How does a small antibody domain grip a surface where oily and polar groups lie side by side? Burying aromatic and aliphatic side chains can pay well, but any polar group buried with them needs a new partner for the water it loses. The target here, a nuclear transport factor 2 family protein from Alteromonadales, poses that problem across a site of helices, strands and loops. The binder is a nanobody.

Target sequence: MLNRFRSVLFVLCLWPLAFVQAADNSNHEQRVHDYIAAFNARDVDAMMSMVTDDVQWLTVSGTTVVTETNSKAQLRQGMASYFNSCTTCKSSLEHVFSTEGRVSALEVARYETANGPQAQRSVSVYEFSGNLIKRVYYFAAEQ

Starting binder: QVQLVESGGGLVQPGRSLRLSCAASGYIFFFFMKAWYRQAPGKQRELVASIIIFFHKDYADSVKGRFTISRDNGKNTVYLQMNSLKPEDTAVYYCNVQGKDYWGQGTQVTVSS

The predicted pose of the binder on its target:
Amino acid sequence: MLNRFRSVLFVLCLWPLAFVQAADNSNHEQRVHDYIAAFNARDVDAMMSMVTDDVQWLTVSGTTVVTETNSKAQLRQGMASYFNSCTTCKSSLEHVFSTEGRVSALEVARYETANGPQAQRSVSVYEFSGNLIKRVYYFAAEQ
Amino acid sequence: QVQLVESGGGLVQPGRSLRLSCAASGYIFFFFMKAWYRQAPGKQRELVASIIIFFHKDYADSVKGRFTISRDNGKNTVYLQMNSLKPEDTAVYYCNVQGKDYWGQGTQVTVSS
């Protein structure tokens, strides 16, 4: 006489009701902060690792848009020259906000002159291709 | 590679103003330091003003408050606005990009009665 009670335990698979938002592995705002940190460290190689091969650097004044550089090679040369000419230049971001493809900021440049320390504020907009900076717009500083 | 052409020099009376222009052709030089130098007769060439991008400006003590360097965003052009000119400002004025590599031919400024 074998009495075998087989209890089938139904494991309730609790599926989380909240779908975890897909982690944004391309956190664009953090990438811009990392780019500015590399600039402040004067680390041209780190900066170039954060941009596309065809990166564009644009300036905007009124209705005029000027392409200042449009390759990683041009931007590398430009940044190396900038750092050689301005040994005291530092940048910081204020009022940062992001959208799906862009990060916008009030960018503050600080530097030393013969007349003492100076600061300049410009709007900047960073556009992305995946996790890399594809394009930067710099707006002329307000007087 | 980069060609620089100065213009706007001339003969003026003391206290008058001139605006010098430096037109660049060829490669875009936004990140490079742009500068005005001058050389008076029998003197060494001296830095007058410099600019990087459109904000890091520096001036020789002798021209502070009188001279202003600026850049045209729509053109590859750098300006030197020279106000309250003095006889000691008499010199050939040279445009320079990135310290050594690109020089203009100069423009004469003469300030005399």
């Amino acid at each position: 006489m074998l009495n075998r009670f087989r209890s089938v335990l139904f494991v309730l698979c609790l599926w989380p009701l909240a779908f975890v938002q897909a982690a944004d592995n391309s956190n664009h705002e953090q990438r811009v902060h990392d780019y500015i940190a590399a600039f402040n460290a004067r680390d041209v190689d780190a900066m170039m690792s954060m941009v596309t091969d065809d990166v564009q650097w644009l300036t905007v004044s009124g209705t005029t848009v000027v392409t200042e550089t449009n390759s990683k090679a041009q931007l590398r040369q430009g940044m190396a020259s900038y750092f050689n000419s301005c040994t005291t230049c530092k940048s910081s971001l204020e009022h940062v906000f992001s959208t799906e493809g862009r990060v916008s900021a009030l960018e503050v440049a600080r530097y030393e002159t013969a007349n003492g320390p100076q600061a300049q504020r410009s709007v900047s907009v960073y556009e992305f291709s995946g996790n890399l900076i594809k394009r930067v717009y710099y707006f002329a500083a307000e007087q | 590679q980069v060609q620089l052409v100065e213009s706007g020099g001339g003969l003026v009376q003391p206290g008058r103003s001139l605006r010098l222009s430096c037109a660049a052709s060829g490669y875009i030089f936004f990140f490079f330091m742009k500068a005005w130098y001058r050389q008076a007769p029998g003197k060494q060439r001296e830095l007058v003003a410099s600019i990087i991008i459109f904000f890091h400006k520096d001036y020789a003590d002798s021209v502070k408050g009188r001279f202003t360097i600026s850049r045209d965003n729509g053109k590859n052009t750098v300006y030197l606005q020279m106000n309250s000119l003095k006889p000691e400002d008499t010199a050939v004025y040279y445009c320079n990009v990135q310290g050594k590599d690109y020089w203009g031919q100069g423009t004469q400024v003469t300030v005399s009665s």

Every structure and outcome here comes from computation, not from the bench. Residues are numbered sequentially along each chain, without an antibody numbering scheme.

At the start, the binder's CDR1 loop lies against the target's W57, E68 and a helix that includes G78 and S81. CDR2 reaches the target's Y82, Y111 and Q120, and CDR3 touches S81. Each trial makes replacements in the incumbent, the best binder so far.

## Trial 1: positions 29 and 98

Are F to S at position 29 and Q to D at position 98 predicted to help binding, hinder it, or neither? They help, and both are kept.

The binder's F29 has no steady contact, so serine, which grazes the target's G78, may spare it an exposed oily ring. In CDR3, D98 preserves glutamine's hydrogen bond to the target's S81. The binder's Y27 also gains a hydrogen bond to the backbone of target E68. Neither replacement can claim the gain alone.

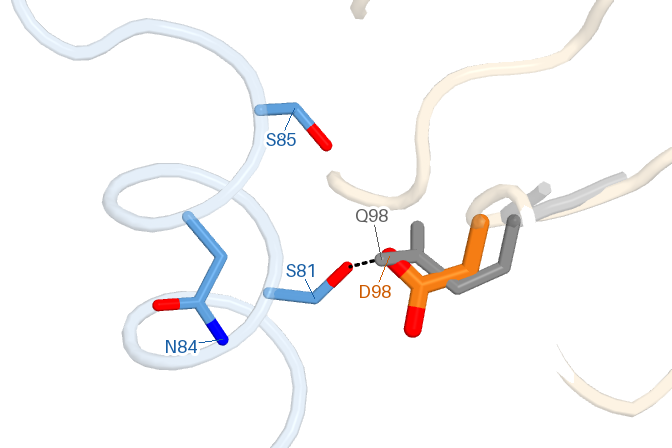
Q to D at position 98 near target S81, N84 and S85, with the old side chain gray, the new one orange and target residues blue. Dashes in these pictures mark polar contacts in a single prediction; the text goes by what most predictions agree on, which may be fewer bonds.

## Trial 2: positions 54 and 55

Do F to L at position 54 and F to L at position 55 leave predicted binding unchanged? No, it goes up, and this variant becomes the incumbent.

In CDR2, L55 packs against the target's Q120, Y138 and A141 just as phenylalanine does, so a ring seems unnecessary there. L54 gives up contact with target T59 and A140, and the binder's N73 loses a hydrogen bond to target S61. These contacts do not explain the gain.

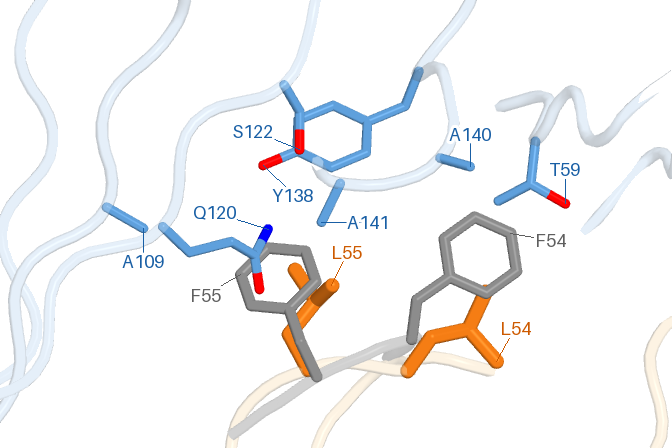
F to L at positions 54 and 55, with target T59, Q120, Y138, A140 and A141.

## Trial 3: positions 29 and 31

After S to Q at position 29 and F to S at position 31, how well is the binder expected to bind? Probably far less well, so the incumbent stays.

The variant has no reliable placement on the target. The incumbent's F31 nestles among target W57, T69, L75, G78, M79 and Y82, a largely hydrophobic pocket that a small, polar serine cannot fill. That seems a likelier cause than the change at the lightly engaged position 29.

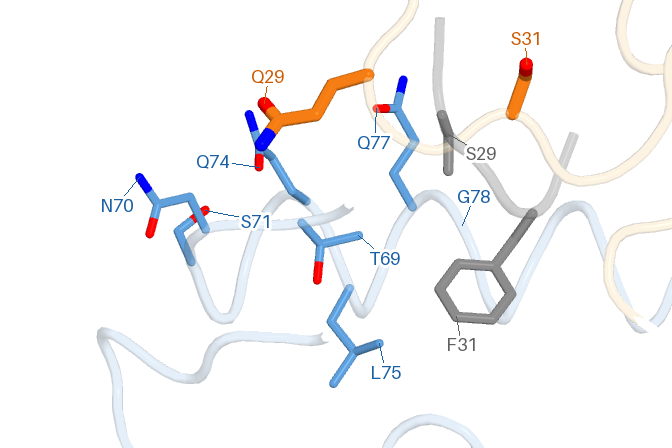
S to Q at position 29 and F to S at position 31, overlaid on the earlier pose near target T69, Q74, L75 and G78.

## Trial 4: positions 32 and 33

Would F to Y at position 32 and M to P at position 33 hurt the modelled grip? Yes, they would weaken it greatly, and both are dropped.

In the incumbent, F32 rests on the target's Q77 and S81, and M33 on its S85. The variant finds no convincing pose. Tyrosine adds a hydroxyl, while proline restricts the backbone and removes a hydrogen-bond donor; either could unsettle CDR1.

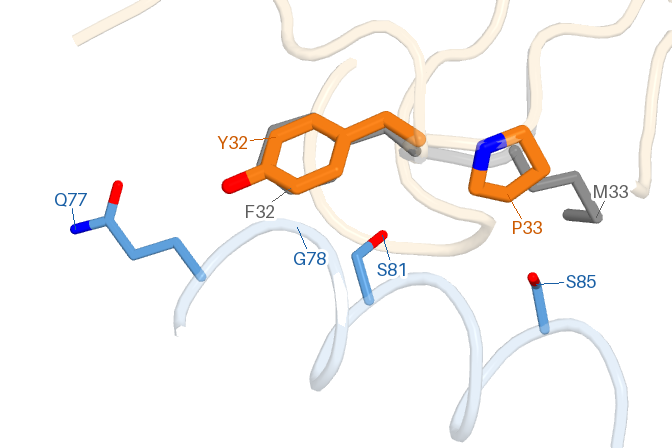
F to Y at position 32 and M to P at position 33, with target Q77, G78, S81 and S85.

## Trial 5: positions 29 and 55

Do S to N at position 29 and L to I at position 55 enhance predicted affinity over the incumbent? Yes, and both go forward.

Where serine only grazes the target's G78, the longer N29 forms a hydrogen bond to the backbone of target Q74. I55 leaves target Y138 and A141 but stays against Q120, and its backbone bonds to target Y111. Either new hydrogen bond could contribute.

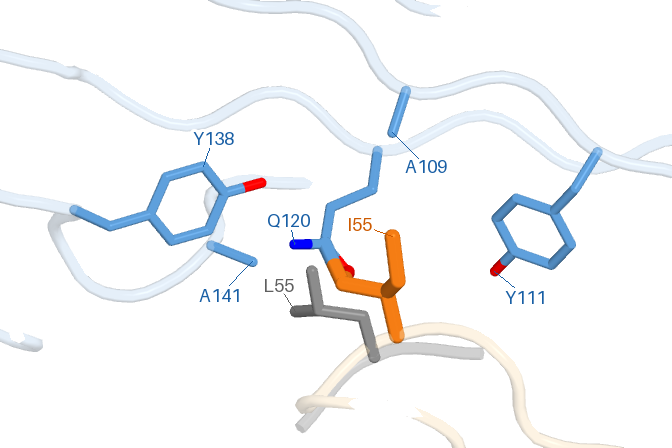
L to I at position 55, with target Y111, Q120, Y138 and A141.

## Trial 6: positions 29, 31 and 98

Do N to Y at position 29, F to Y at position 31 and D to Y at position 98 improve predicted recognition? No, it worsens sharply, and the incumbent stands.

No dependable pose emerges. The variant gives up the amide that bonds to target Q74, adds a hydroxyl to the ring in the hydrophobic pocket, and puts bulk where D98 only brushes target S85. The blame cannot be divided.

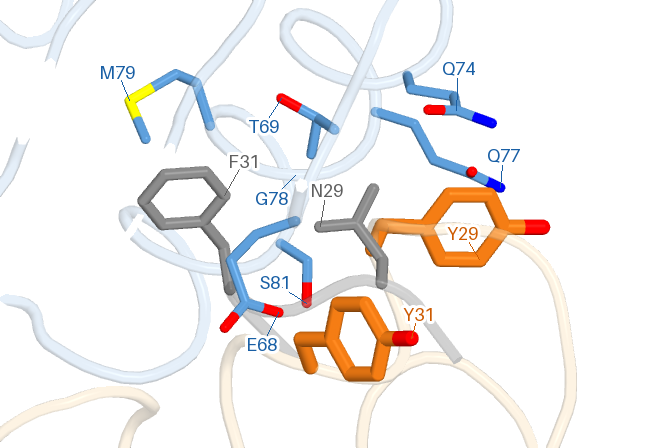
N to Y at position 29 and F to Y at position 31, overlaid on the earlier pose near target T69, Q74, G78 and M79.

## Trial 7: positions 53, 56 and 58

What is the predicted verdict on I to G at position 53, H to E at position 56 and D to E at position 58: help, hindrance or neither? Neither, really, so the incumbent stays.

E56 reproduces histidine's hydrogen bond to target Y82 and its packing against Y82 and Y111. G53 loses touch with target Y82, and E58 keeps target T113 but loses its packing and hydrogen bond with A114. This stretch of CDR2 seems tolerant, although opposing effects could cancel.

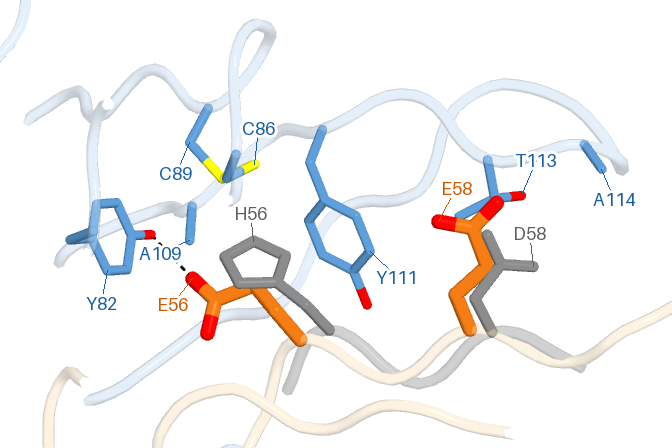
H to E at position 56 and D to E at position 58, with target Y82, Y111, T113 and A114.

## Trial 8: positions 27, 54 and 98

Do Y to T at position 27, L to Q at position 54 and D to N at position 98 leave computed binding unchanged? No, it falls steeply, and none is kept.

The short T27 loses tyrosine's packing on target Q74 and its bond to the E68 backbone. The binder shifts, and its N29, F30 and F32 lose contacts with target Q74, W57 and Q77, respectively. Q54 trades a faint touch on target Q120 for one on T59, and N98 bonds to target S81. The new contacts apparently cannot offset a loosened CDR1.

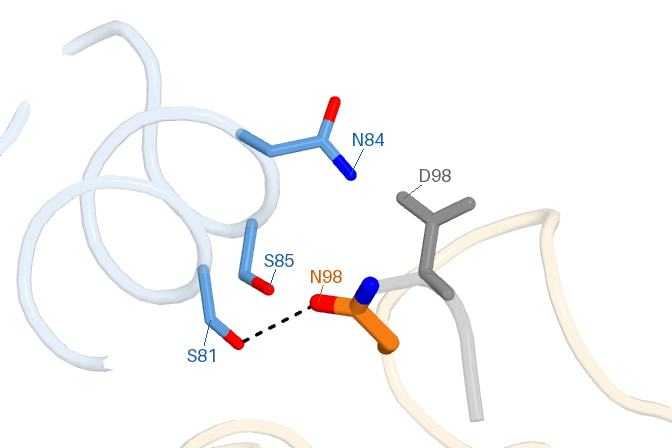
D to N at position 98, with target S81, N84 and S85.

## Trial 9: positions 32, 55 and 98

After F to H at position 32, I to T at position 55 and D to H at position 98, how does predicted binding fare? It is probably weaker than before, so the incumbent remains.

The smaller, more polar H32 keeps target S81 but loses Q77, and H98 lacks even aspartate's light touch on target S85. T55 retains isoleucine's contacts and adds a hydrogen bond to target Q120. Such a bond must replace bonds to water, so it need not bring a net gain.

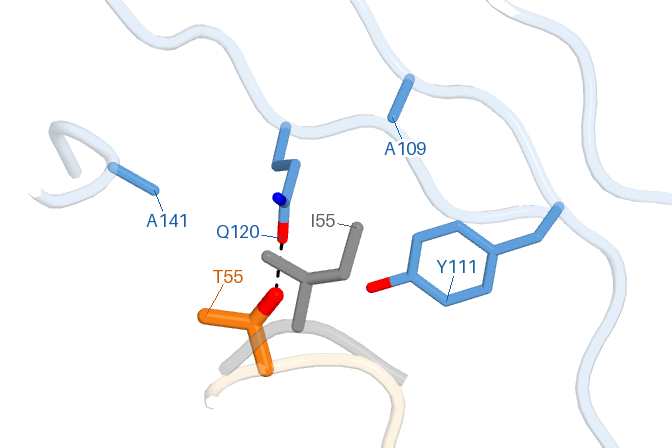
I to T at position 55, with target A109, Y111, Q120 and A141.

## Trial 10: positions 31 and 32

Would F to W at position 31 and F to I at position 32 hurt the predicted hold on the target? Yes, severely, and both are discarded.

W31 keeps phenylalanine's pocket contacts and adds target Y82, while I32 loses target Q77. Despite gains elsewhere, the binder's Y27 and N29 lose their links to target E68 and Q74. Perhaps the larger ring fits only by displacing its loop, though I32 may share responsibility.

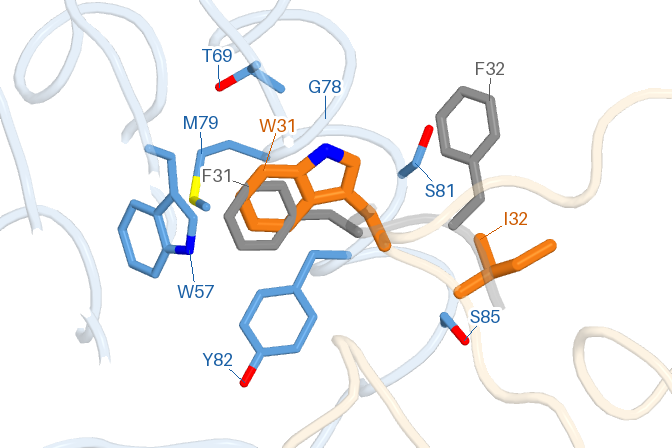
F to W at position 31 and F to I at position 32, with target W57, M79, S81 and Y82.

## Trial 11: positions 31 and 55

Do F to Y at position 31 and I to F at position 55 enhance computed affinity? No, it is greatly diminished, and the incumbent holds.

With no credible pose, the incumbent's contacts in the pocket and at target Y111 and Q120 cannot be followed. The starting binder docks with F55, so suspicion falls mainly on the hydroxyl of Y31, which may be costly to bury beside target L75 and M79.

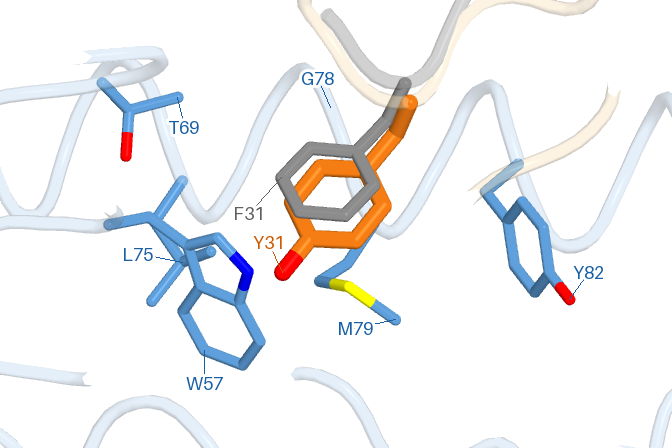
F to Y at position 31, with target W57, L75, M79 and Y82.

## Trial 12: positions 29, 32 and 56

Do N to S at position 29, F to Y at position 32 and H to R at position 56 improve modelled recognition? No, it is much worse, and all are dropped.

The variant cannot be placed with confidence. S29 gives up the amide that bonds to target Q74, but earlier incumbents manage with serine. Likelier causes are Y32, now in a second variant without a clear pose, and the long, positive R56, which may not fit histidine's place against target Y82 and Y111.

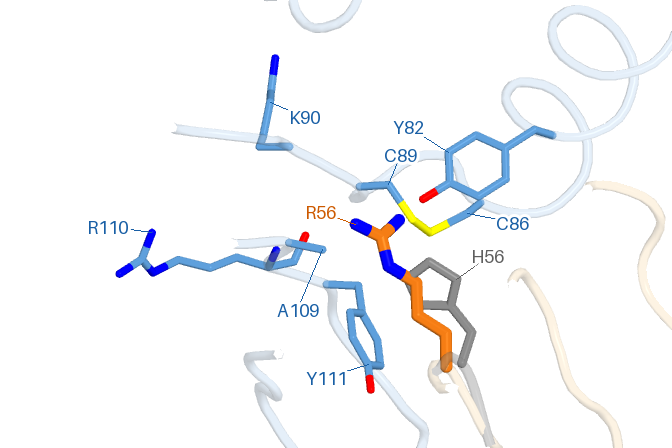
H to R at position 56, overlaid on the earlier pose near target Y82, C86, C89 and Y111.

## Trial 13: positions 30, 55 and 57

Are F to V at position 30, I to L at position 55 and K to P at position 57 a predicted help, a hindrance, or neither? A help, and all three join the incumbent.

V30 keeps target W57 and E68 while releasing T59, and the binder's I53 and L54 now reach W57 too, perhaps using the freed space. L55 trades target Q120 and the hydrogen bond to Y111 for packing against C86, C89 and Y111, suitable company for an oily side chain. P57 loses lysine's faint contact with target T113 but may stiffen CDR2. Leucine has different neighbors here than in trial 2, so its value probably depends on the surrounding loop.

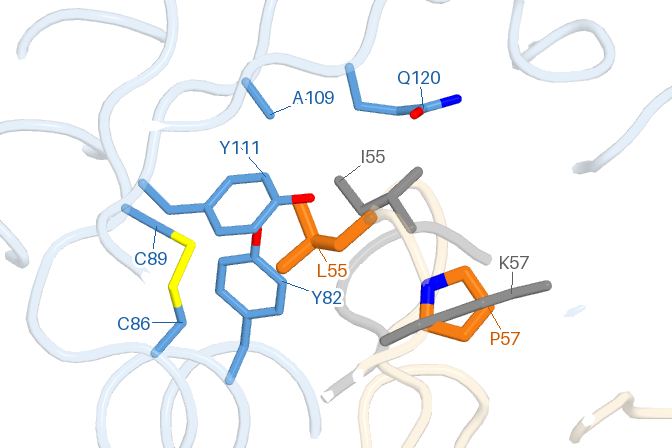
I to L at position 55 and K to P at position 57, with target C86, C89, Y111 and Q120.

## Trial 14: positions 31 and 33

Do F to Y at position 31 and M to N at position 33 leave expected binding unchanged? No, it drops a long way, and neither is kept.

Y31 occupies the pocket and hydrogen-bonds to target W57, but loses T69. N33 only skims target S85, against which methionine packs. All three variants carrying Y31 fare very poorly, suggesting that the hydroxyl is unwelcome even with a partner, although it is never tested alone.

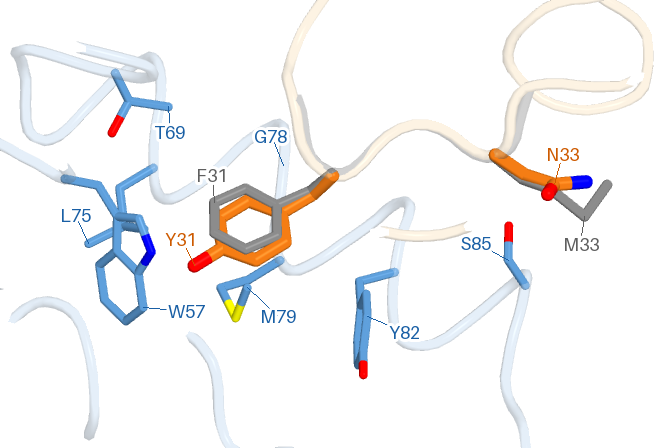
F to Y at position 31 and M to N at position 33, with target W57, T69, M79 and S85.

## Trial 15: positions 31 and 52

After F to G at position 31 and I to P at position 52, how well should the binder bind in the model? Probably far less well, so the incumbent stays.

G31 vacates the pocket and makes a backbone-to-backbone hydrogen bond with target E68. The binder shifts, its F32 moving onto target W57, T69 and G78 as though to fill the vacancy, while contacts with Q74 and Q77 are lost. P52 keeps target Y82 but loses S85.

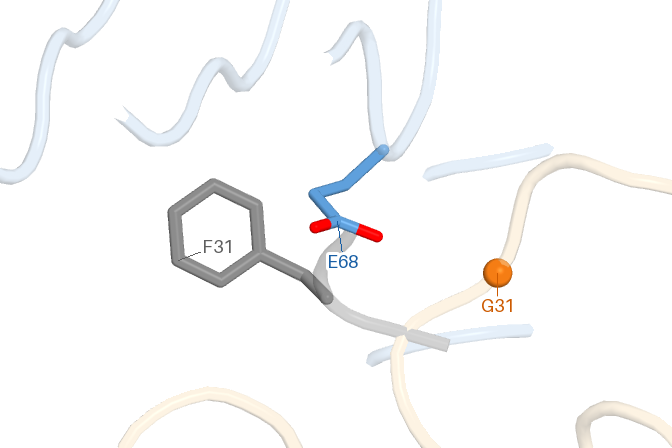
F to G at position 31 near target E68, with the old binder overlaid on the new pose.

## Trial 16: positions 31 and 53

Would F to M at position 31 and I to L at position 53 hurt the computed grip? Yes, considerably, and both are set aside.

M31 abandons the pocket and only brushes target S81. L53 moves from target W57 to E68, and the binder's L55 loses target C86 and C89. Methionine is hydrophobic but flexible, so the pocket may also need the shape of a flat ring.

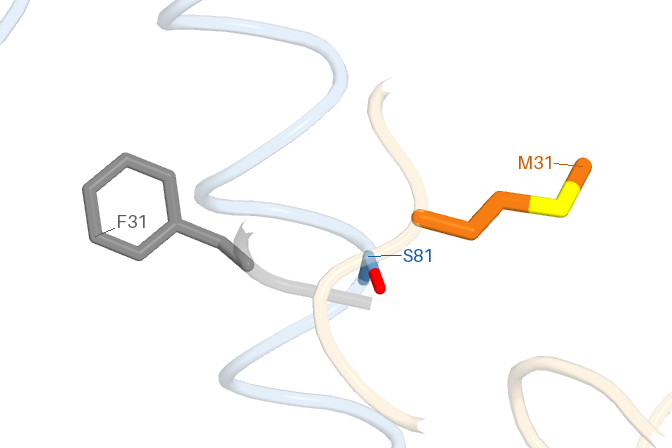
F to M at position 31 near target S81, with the old binder overlaid on the new pose.

## What the target wants

The best design is the one from trial 13, with a confidently modelled interface and predicted binding far better than at the start. It carries N29, V30, L54, L55, P57 and D98.

Final binder: QVQLVESGGGLVQPGRSLRLSCAASGYINVFFMKAWYRQAPGKQRELVASIIILLHPDYADSVKGRFTISRDNGKNTVYLQMNSLKPEDTAVYYCNVDGKDYWGQGTQVTVSS

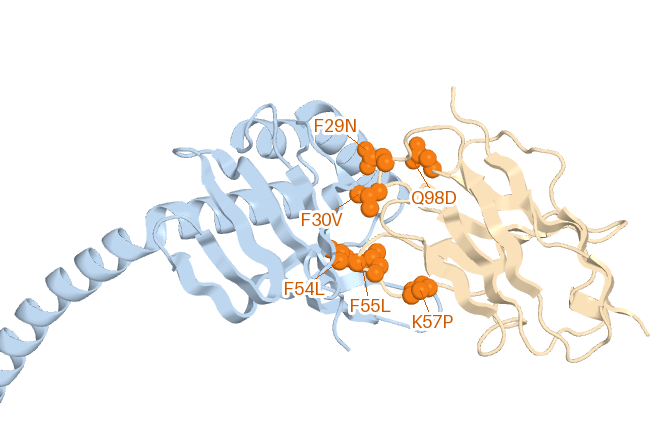
The whole final complex, with the target pale blue, the binder pale orange and side chains that differ from the start as orange spheres.

The predictions favor phenylalanine at binder position 31, in the pocket formed by target W57, T69, L75, G78, M79 and Y82. Every variant replacing it fares far worse, though each has other replacements too. Around it, they favor Y27 and a hydrogen-bonding N29 at target Q74, and hydrophobic F32 and M33 against Q77, S81 and S85.

They also favor aliphatic side chains nearby: the binder's V30, I53 and L54 around target W57, I52 against Y82, and L55 against C86, C89 and Y111. Polar residues complete the interface, with binder H56 bonding to target Y111, A119 and Q120, D98 to target S81, and framework R71 forming a salt bridge with target E68.

The predictions argue against shrinking, enlarging or adding polarity to the ring at position 31, against replacing F32, and against gaining a hydrogen bond at the expense of CDR1's fit.